An arginine in a sheet of the DUF5642 domain-containing protein from Mycobacterium marks the site examined here. It hydrogen-bonds to the backbone of two consecutive binder phenylalanines, whose rings lie among the mostly nonpolar side chains nearby. The binder is a helical minibinder of 88 residues. Every structure and outcome below is computed, and nothing has been measured.

Target sequence: MNTWDRAAVTLLLGATVASGLAGCGSGGKSATQSSSSTSTSELPGGFDISRIDQVGLKLPPENEATPIPHTTVNQDEADHLAGMRKEFVYDPPQCGALLSKSTHLVAGSQVQGVAVRKPQEIVIMAVEAPAPVTDPPEVAGCDRVTFTVPDKLKGTADRIPGPPIAGVKTTGTKTHINLTTPQGPKVEDETTFRAELSDRVEIAVGGKADPARLEDLLNQAVVAVRGH

Starting binder sequence: RRSLEEAFREAERRLAESFLGDPESAEEVIEEILDELIEEGFITSPEELRRAEARIQRFLALPFFAGLPRFGRLLRILHRPVERRVRR

The two are predicted to dock like this:
């Protein structure tokens, strides 16, 4: 009935074979089922990013929440992200790595999430890295950072406290974005909260919505993924 | 004539190239992509359209998670009335 579902999944998997990851890169071990190599034997806590769907299922229908499908980040996608990062100019320049974190989001990472359309657009997303990651070191002077994509956008990012969640490191960022449009300048404000559940699992919730709602959704996502 | 796989790879390439530009242009690129997929017969039902939109949502969510400043507008395009788009 819905051949498109199968085709969409095939398209993503085809892309992962490209870019020097010959047969998932582990040609020496022809049994390269990433699921078996990433088996949760190293993660006995039972973190499961697929449970993030529970957050969307509890939302009222008028929110028009839709799943962001579970998938694996391929090398093409990782390379595109690296390219997009290079378009941003940060001031202070040393703050770019802290603002545009990618420690959990690398080729081989598993991702899943929920997109909320109404009343304000929100993204809720969980990522599990294929190996433990280390946050970049803190650098002085990065509580407020200016960013620019030349001739397209500019703005500021301010670090804010994340909501307290037991056993979980949280952070927040509030961005003020000035856009150049044919109708003249426009301003957008966004808030993002992040929760680091482990050195492999991270959740982010962000959008234009009231910070209190974003904090609540982050807490719900942590409860879902962690199981408690 | 191209395969569905080639169509999505081209679409994703176009979208990645436009993502950091004018956010209005990125919305137009998304609309053009979906319209092209419908016109070429890759999307023939509301359900297939929703699945295409879900893939695009995933592709757009990666820069958000990476901490790149992103535009809430990009997500709004993905919930357009489906019947109007697939009738053609």

Mutations always refer to the binder, and each variant is made from, and compared with, the best design so far.

L20Y+R76N changes two loop residues. Leu20 rests against target Glu87, Phe88 and Val149, while Arg76 hydrogen-bonds to the backbone of target Arg117 and Glu121. Predicted binding is unchanged, and the starting design stays. The binder shifts, with Tyr20 hydrogen-bonding to Glu87 and reaching target Lys152 and Leu153, and Asn76 keeping only the hydrogen bond to Arg117. Gains and losses may cancel.

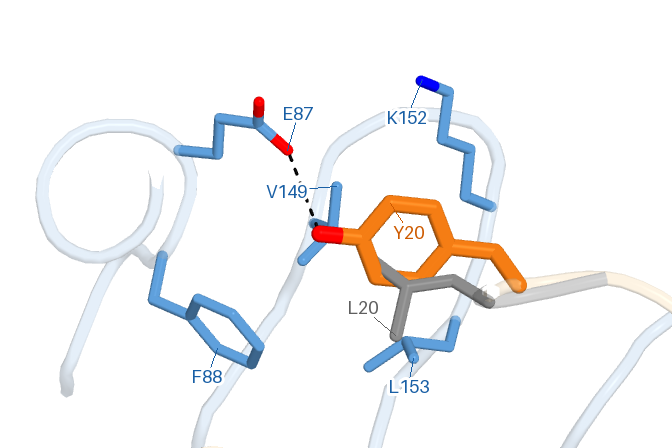
L20Y near target Glu87, Phe88, Val149, Lys152 and Leu153, with the old binder laid onto the new pose, the old side chain gray, the new one orange and target residues blue. Throughout, dashed lines are the polar contacts of just the one model drawn; a bond that most other predictions lack is treated as absent in the text.

G67M+H79W enlarges Gly67, which grazes target Leu99, Ser100, Lys101 and Arg194, and His79, which lies against target Thr66 and Arg117. The variant is predicted to bind far more weakly and cannot be placed reliably. Glycine fits tight spaces and unusual backbone angles, so methionine may crowd this loop, although the tryptophan could also be responsible.

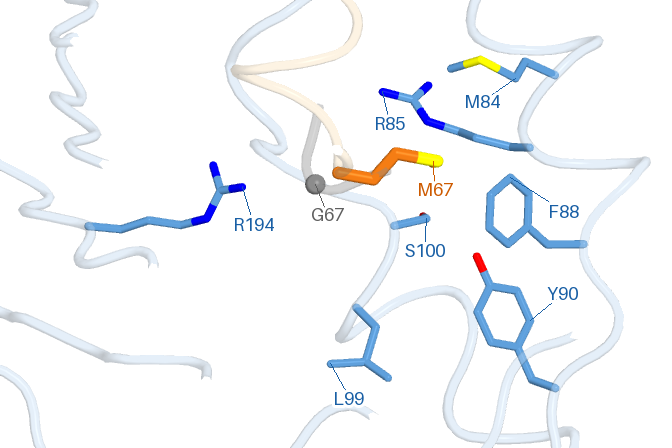
G67M among target Met84, Arg85, Phe88, Leu99, Ser100 and Arg194.

R51N+R55K+G67L alters the same glycine along with Arg51, which touches target Trp4, and Arg55, which has no lasting partner. Predicted binding is sharply reduced, and the binder's position becomes uncertain. A second bulky residue at 67 with the same result suggests a lack of room, though neither variant isolates it.

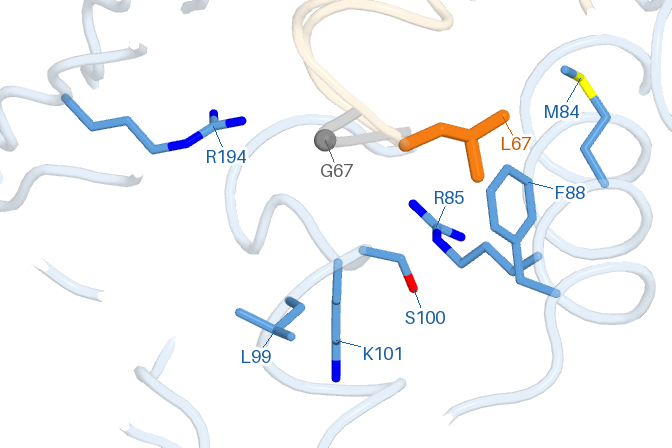
G67L beside target Phe88, Leu99, Ser100, Lys101 and Arg194.

R51E+P69I reverses the charge beside target Trp4 and replaces a proline that nestles against target Phe88, Phe147 and Ile177. The modelled interaction gets weaker. In the shifted complex, Glu51 has no regular contact, Ile69 only brushes target Glu190, and binder His79 leaves target Thr66. Arginine pairs well with an indole ring and glutamate does not, which may explain part of the loss.

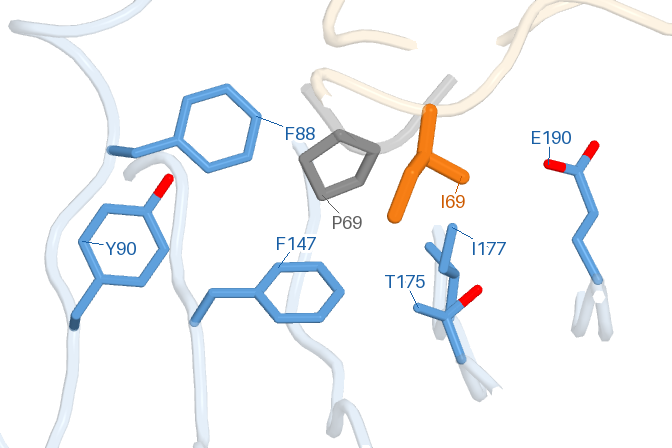
P69I with target Phe88, Tyr90, Phe147, Ile177 and Glu190.

R51F+R76Y puts rings in place of the arginine at target Trp4 and the one bonded to the backbone of target Arg117 and Glu121. It underperforms in silico, with no trustworthy arrangement of the two chains. Losing two flexible, charged side chains may matter, but there are no dependable contacts to show how.

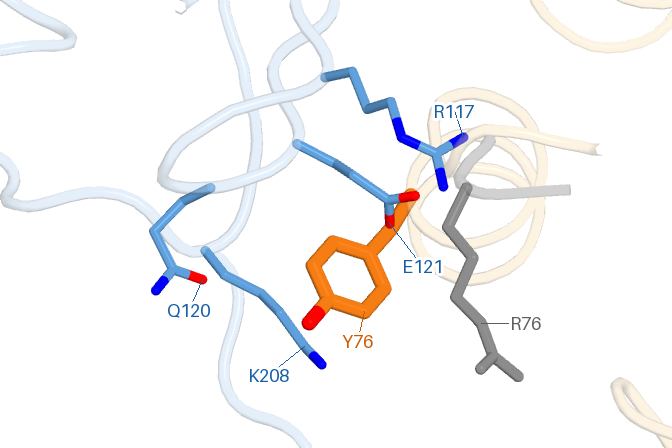
R76Y near target Arg117, Gln120, Glu121 and Lys208, with the variant laid onto the earlier design's pose.

E5D+E48D shortens two helical glutamates, neither in sustained contact with the target. The pair is predicted to be harmless but brings no gain, and is not kept. Both aspartates stay off the interface and preserve the charge. Elsewhere, binder Arg58 gains a hydrogen bond to the backbone of target Thr72, and binder Arg70 meets target Leu153.

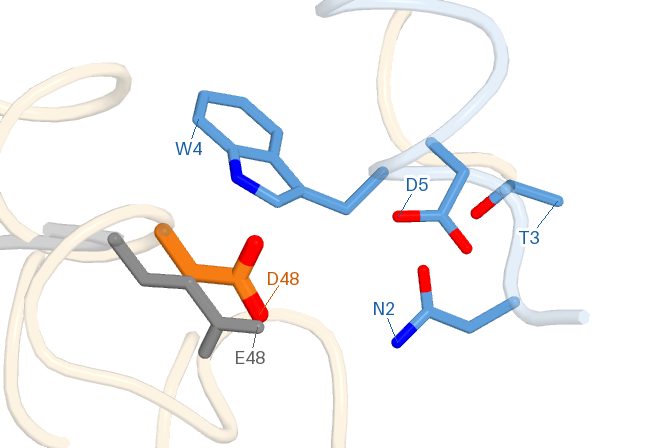
E48D near target Asn2, Thr3, Trp4 and Asp5.

A54D+L68K+L78M changes Ala54, which touches target Pro69; Leu68, which sits against target Met84, Arg85 and Phe88; and Leu78, which has no fixed partner. Predicted binding is reduced, and the model finds no reliable placement. Charges at two nonpolar contacts are a plausible cause, especially a lysine so near Arg85.

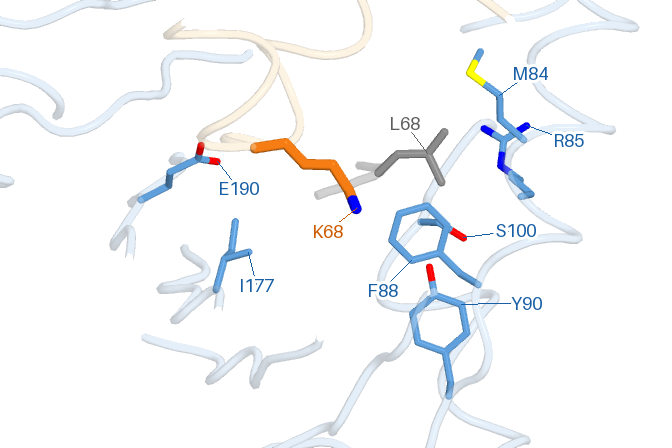
L68K among target Met84, Arg85, Phe88 and Tyr90, with the variant laid onto the earlier design's pose.

L20V+D22I trims the leucine next to target Glu87, Phe88 and Val149 and replaces an aspartate that skims target Pro182. The modelled interaction is about as strong as before, so neither mutation is carried forward. Val20 touches target Val149 and Lys152, and Ile22 grazes target Thr181. As the binder shifts, its Phe19 picks up Phe88, while its Leu62 and Phe64 lose some packing. Position 20 appears tolerant of size.

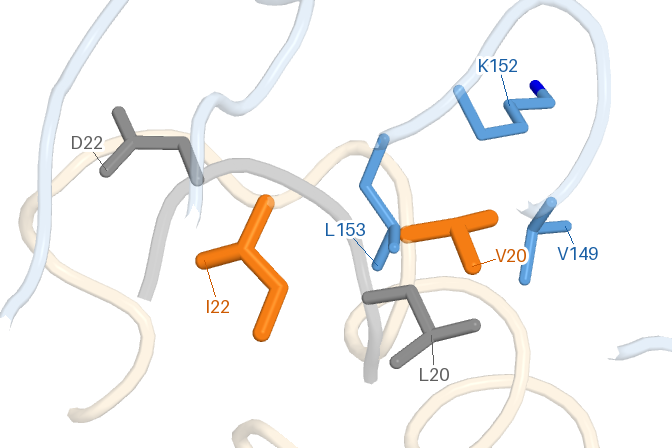
L20V and D22I near target Val149, Lys152 and Leu153, with the old binder laid onto the new pose.

P69D+L75A removes the proline at target Phe88, Phe147 and Ile177 and the leucine at target Val123. Predicted binding is essentially unchanged, and the starting design remains. Asp69 only just reaches target Glu190 and Ala75 has no steady partner, but the binder resettles, with its Leu68 meeting target Ser100 and its Arg58 bonding to the backbone of target Thr72. The proline's contacts seem dispensable, which casts more suspicion on R51E in the earlier pair.

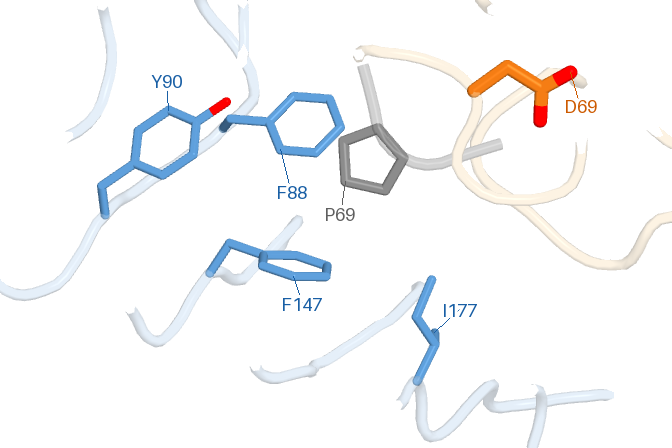
P69D with target Phe88, Tyr90, Phe147 and Ile177.

R58Y+L78Y introduces two tyrosines. Arg58 lies along target Ile68 and Thr71 and forms a salt bridge with target Glu77, whereas Leu78 has no consistent contact. The variant is predicted to bind far more tightly and becomes the best design so far. Tyr58 keeps those neighbours, hydrogen-bonds to Glu77 and adds target Val111. Binder Arg55 now supplies the salt bridge to Glu77, and binder Glu12 also touches that residue. A ring with a polar tip seems well suited to this partly nonpolar, partly acidic spot. Tyr78 makes no steady contact, so position 58 is the likelier source, though it is not tested alone.

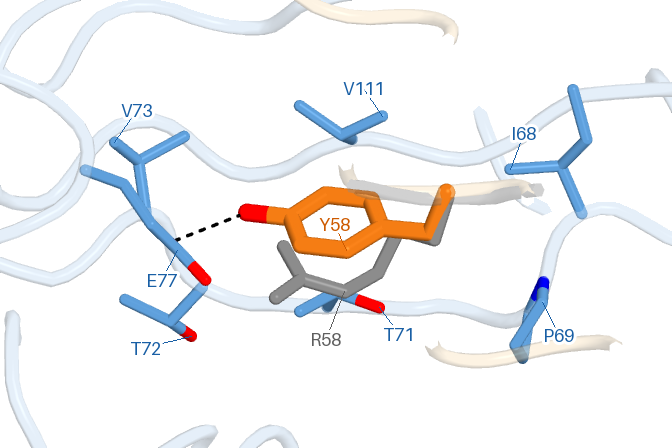
R58Y among target Ile68, Thr71, Glu77 and Val111.

F8M+P46L+E83D changes Phe8, which touches target Leu13; Pro46, which is off the interface; and Glu83, which leans on and hydrogen-bonds to target Trp4. Predicted binding is improved, and all three mutations join the two tyrosines. Met8 now lies against Trp4 and binder Leu4 gains target Thr3, while Leu46 and Asp83 have no stable partners. Flexible methionine may fit the indole well, and leucine may steady its own helix, but their contributions cannot be separated.

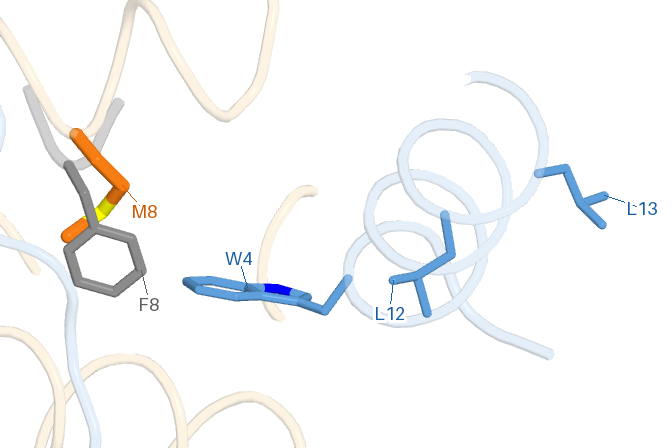
F8M near target Trp4, Leu12 and Leu13.

L4F+Y58Q+R70E replaces Leu4, at target Thr3 and Trp4; Tyr58, at target Thr71, Glu77 and Val111; and Arg70, at target Leu153 and Leu179. The modelled interaction gets much weaker. The binder shifts, Phe4 loses hold of the target, and Glu70 trades Leu179 for target Phe88. Gln58 keeps Thr71 and Val111 but no longer engages Glu77. This fits a preference for reaching that glutamate, as arginine and tyrosine both do, although the other mutations may contribute.

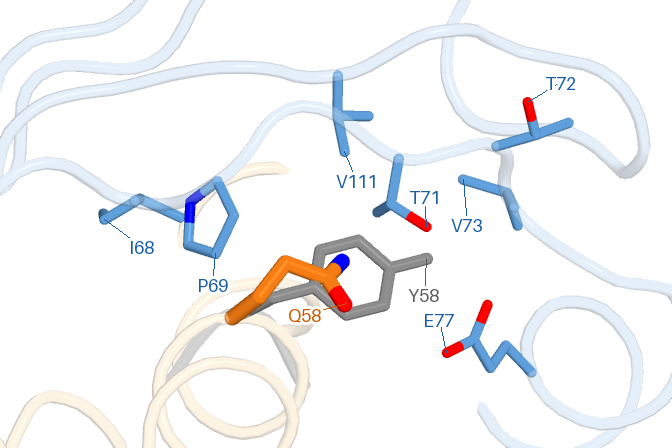
Y58Q with target Ile68, Thr71, Glu77 and Val111.

R51H+L62H+P63F alters three residues of the third helix. Arg51 now both touches target Trp4 and forms a salt bridge with target Asp5. Leu62 fits against target Glu77, Leu81 and Leu105, and Pro63 against target Leu81 and Met84. The combination is predicted to be very harmful, leaving no credible docking position. A polar ring among leucines, a bulky replacement for proline and a weakened charge pair are all possible causes.

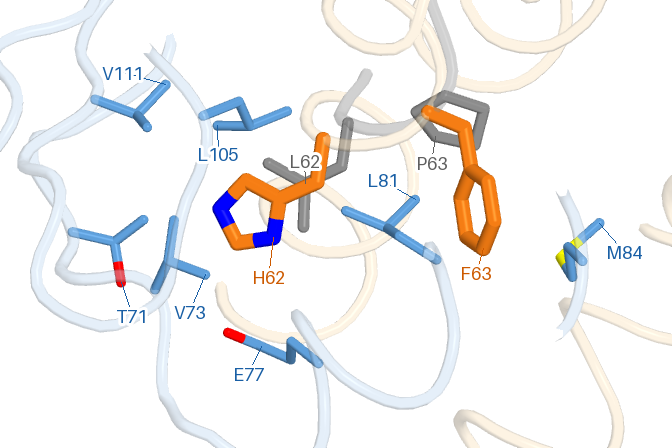
L62H and P63F among target Glu77, Leu81, Met84, Leu105 and Val111.

F65Y+G72A adds one small group to each of two residues. Phe65 is surrounded by target Ser102, Leu105, Met125, Val127 and Glu202 to Ala204, with backbone hydrogen bonds to target Ser102 and Arg194. Gly72 makes a backbone hydrogen bond to target Glu190. The variant underperforms by a wide margin in silico. Tyr65 gains hydrogen bonds to Glu202 but loses Ser102 and Ile203, and Ala72 gives up the bond to Glu190. Both places may be too snug for additions, and the new hydrogen bonds do not make up the difference.

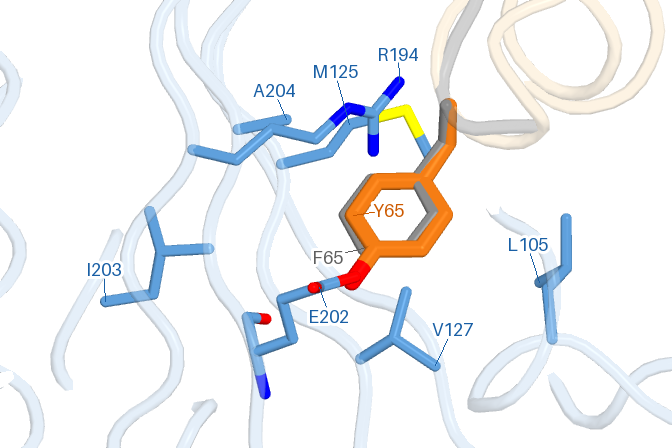
F65Y among target Leu105, Met125, Val127, Arg194, Glu202, Ile203 and Ala204.

D22E+F59Y+F64L changes Asp22, at target Thr181 and Pro182; Phe59, at target Glu77 and His80; and Phe64, which covers target Val123, Thr192 and Ala204 to Gly206 and bonds through its backbone to target Arg194. The variant is predicted to bind more weakly. Glu22 keeps its neighbours, but Tyr59 only brushes Glu77, and Leu64 retains just Val123. Leucine is probably too small to span this stretch of sheet, though the loss at 59 may also count.

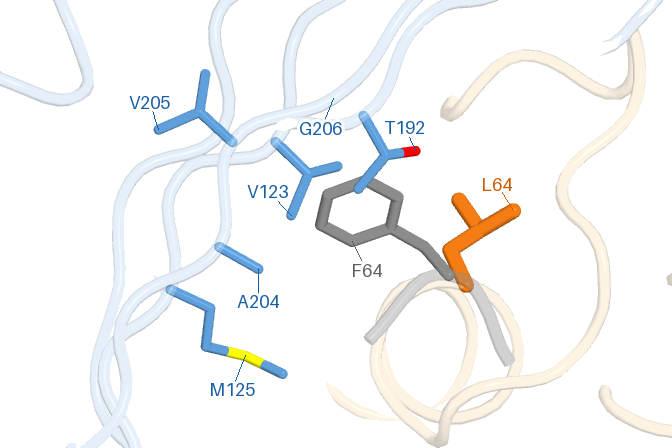
F64L with target Val123, Met125, Thr192, Ala204, Val205 and Gly206.

The best design overall carries F8M+P46L+R58Y+L78Y+E83D. It is predicted to bind far more tightly than the starting design, and its interface is modelled with confidence.

Final binder sequence: RRSLEEAMREAERRLAESFLGDPESAEEVIEEILDELIEEGFITSLEELRRAEARIQYFLALPFFAGLPRFGRLLRIYHRPVDRRVRR

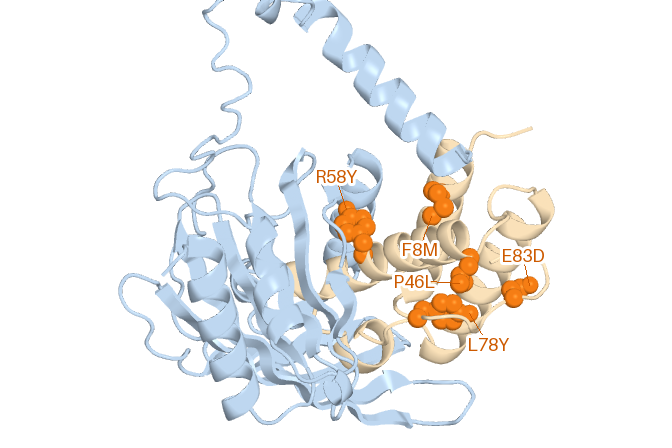
The final complex, with the target pale blue, the binder pale orange and the side chains that differ from the start as orange spheres.

Since every variant combines mutations, the preferences at single positions are inferences. The predictions favor a nonpolar core on the binder, with phenylalanines at 64 and 65 covering the target's sheet and bonding through their backbone to its Arg194. Binder Leu62, Pro63 and Leu68 extend this core over target Leu81, Met84 and Phe88. At 58, they favor a tyrosine that lies against target Val111 and hydrogen-bonds to target Glu77, with binder Arg55 providing the countercharge. Target Trp4 is best flanked by binder Leu4, Met8 and Arg51, the last also pairing with target Asp5.

The predictions argue against enlarging the binder's glycines at 67 and 72, shrinking its Phe64, adding a hydroxyl to its Phe65, replacing its Arg51, or putting polar or charged groups at 54, 62 and 68. Binder positions 20, 22 and 75 appear more forgiving.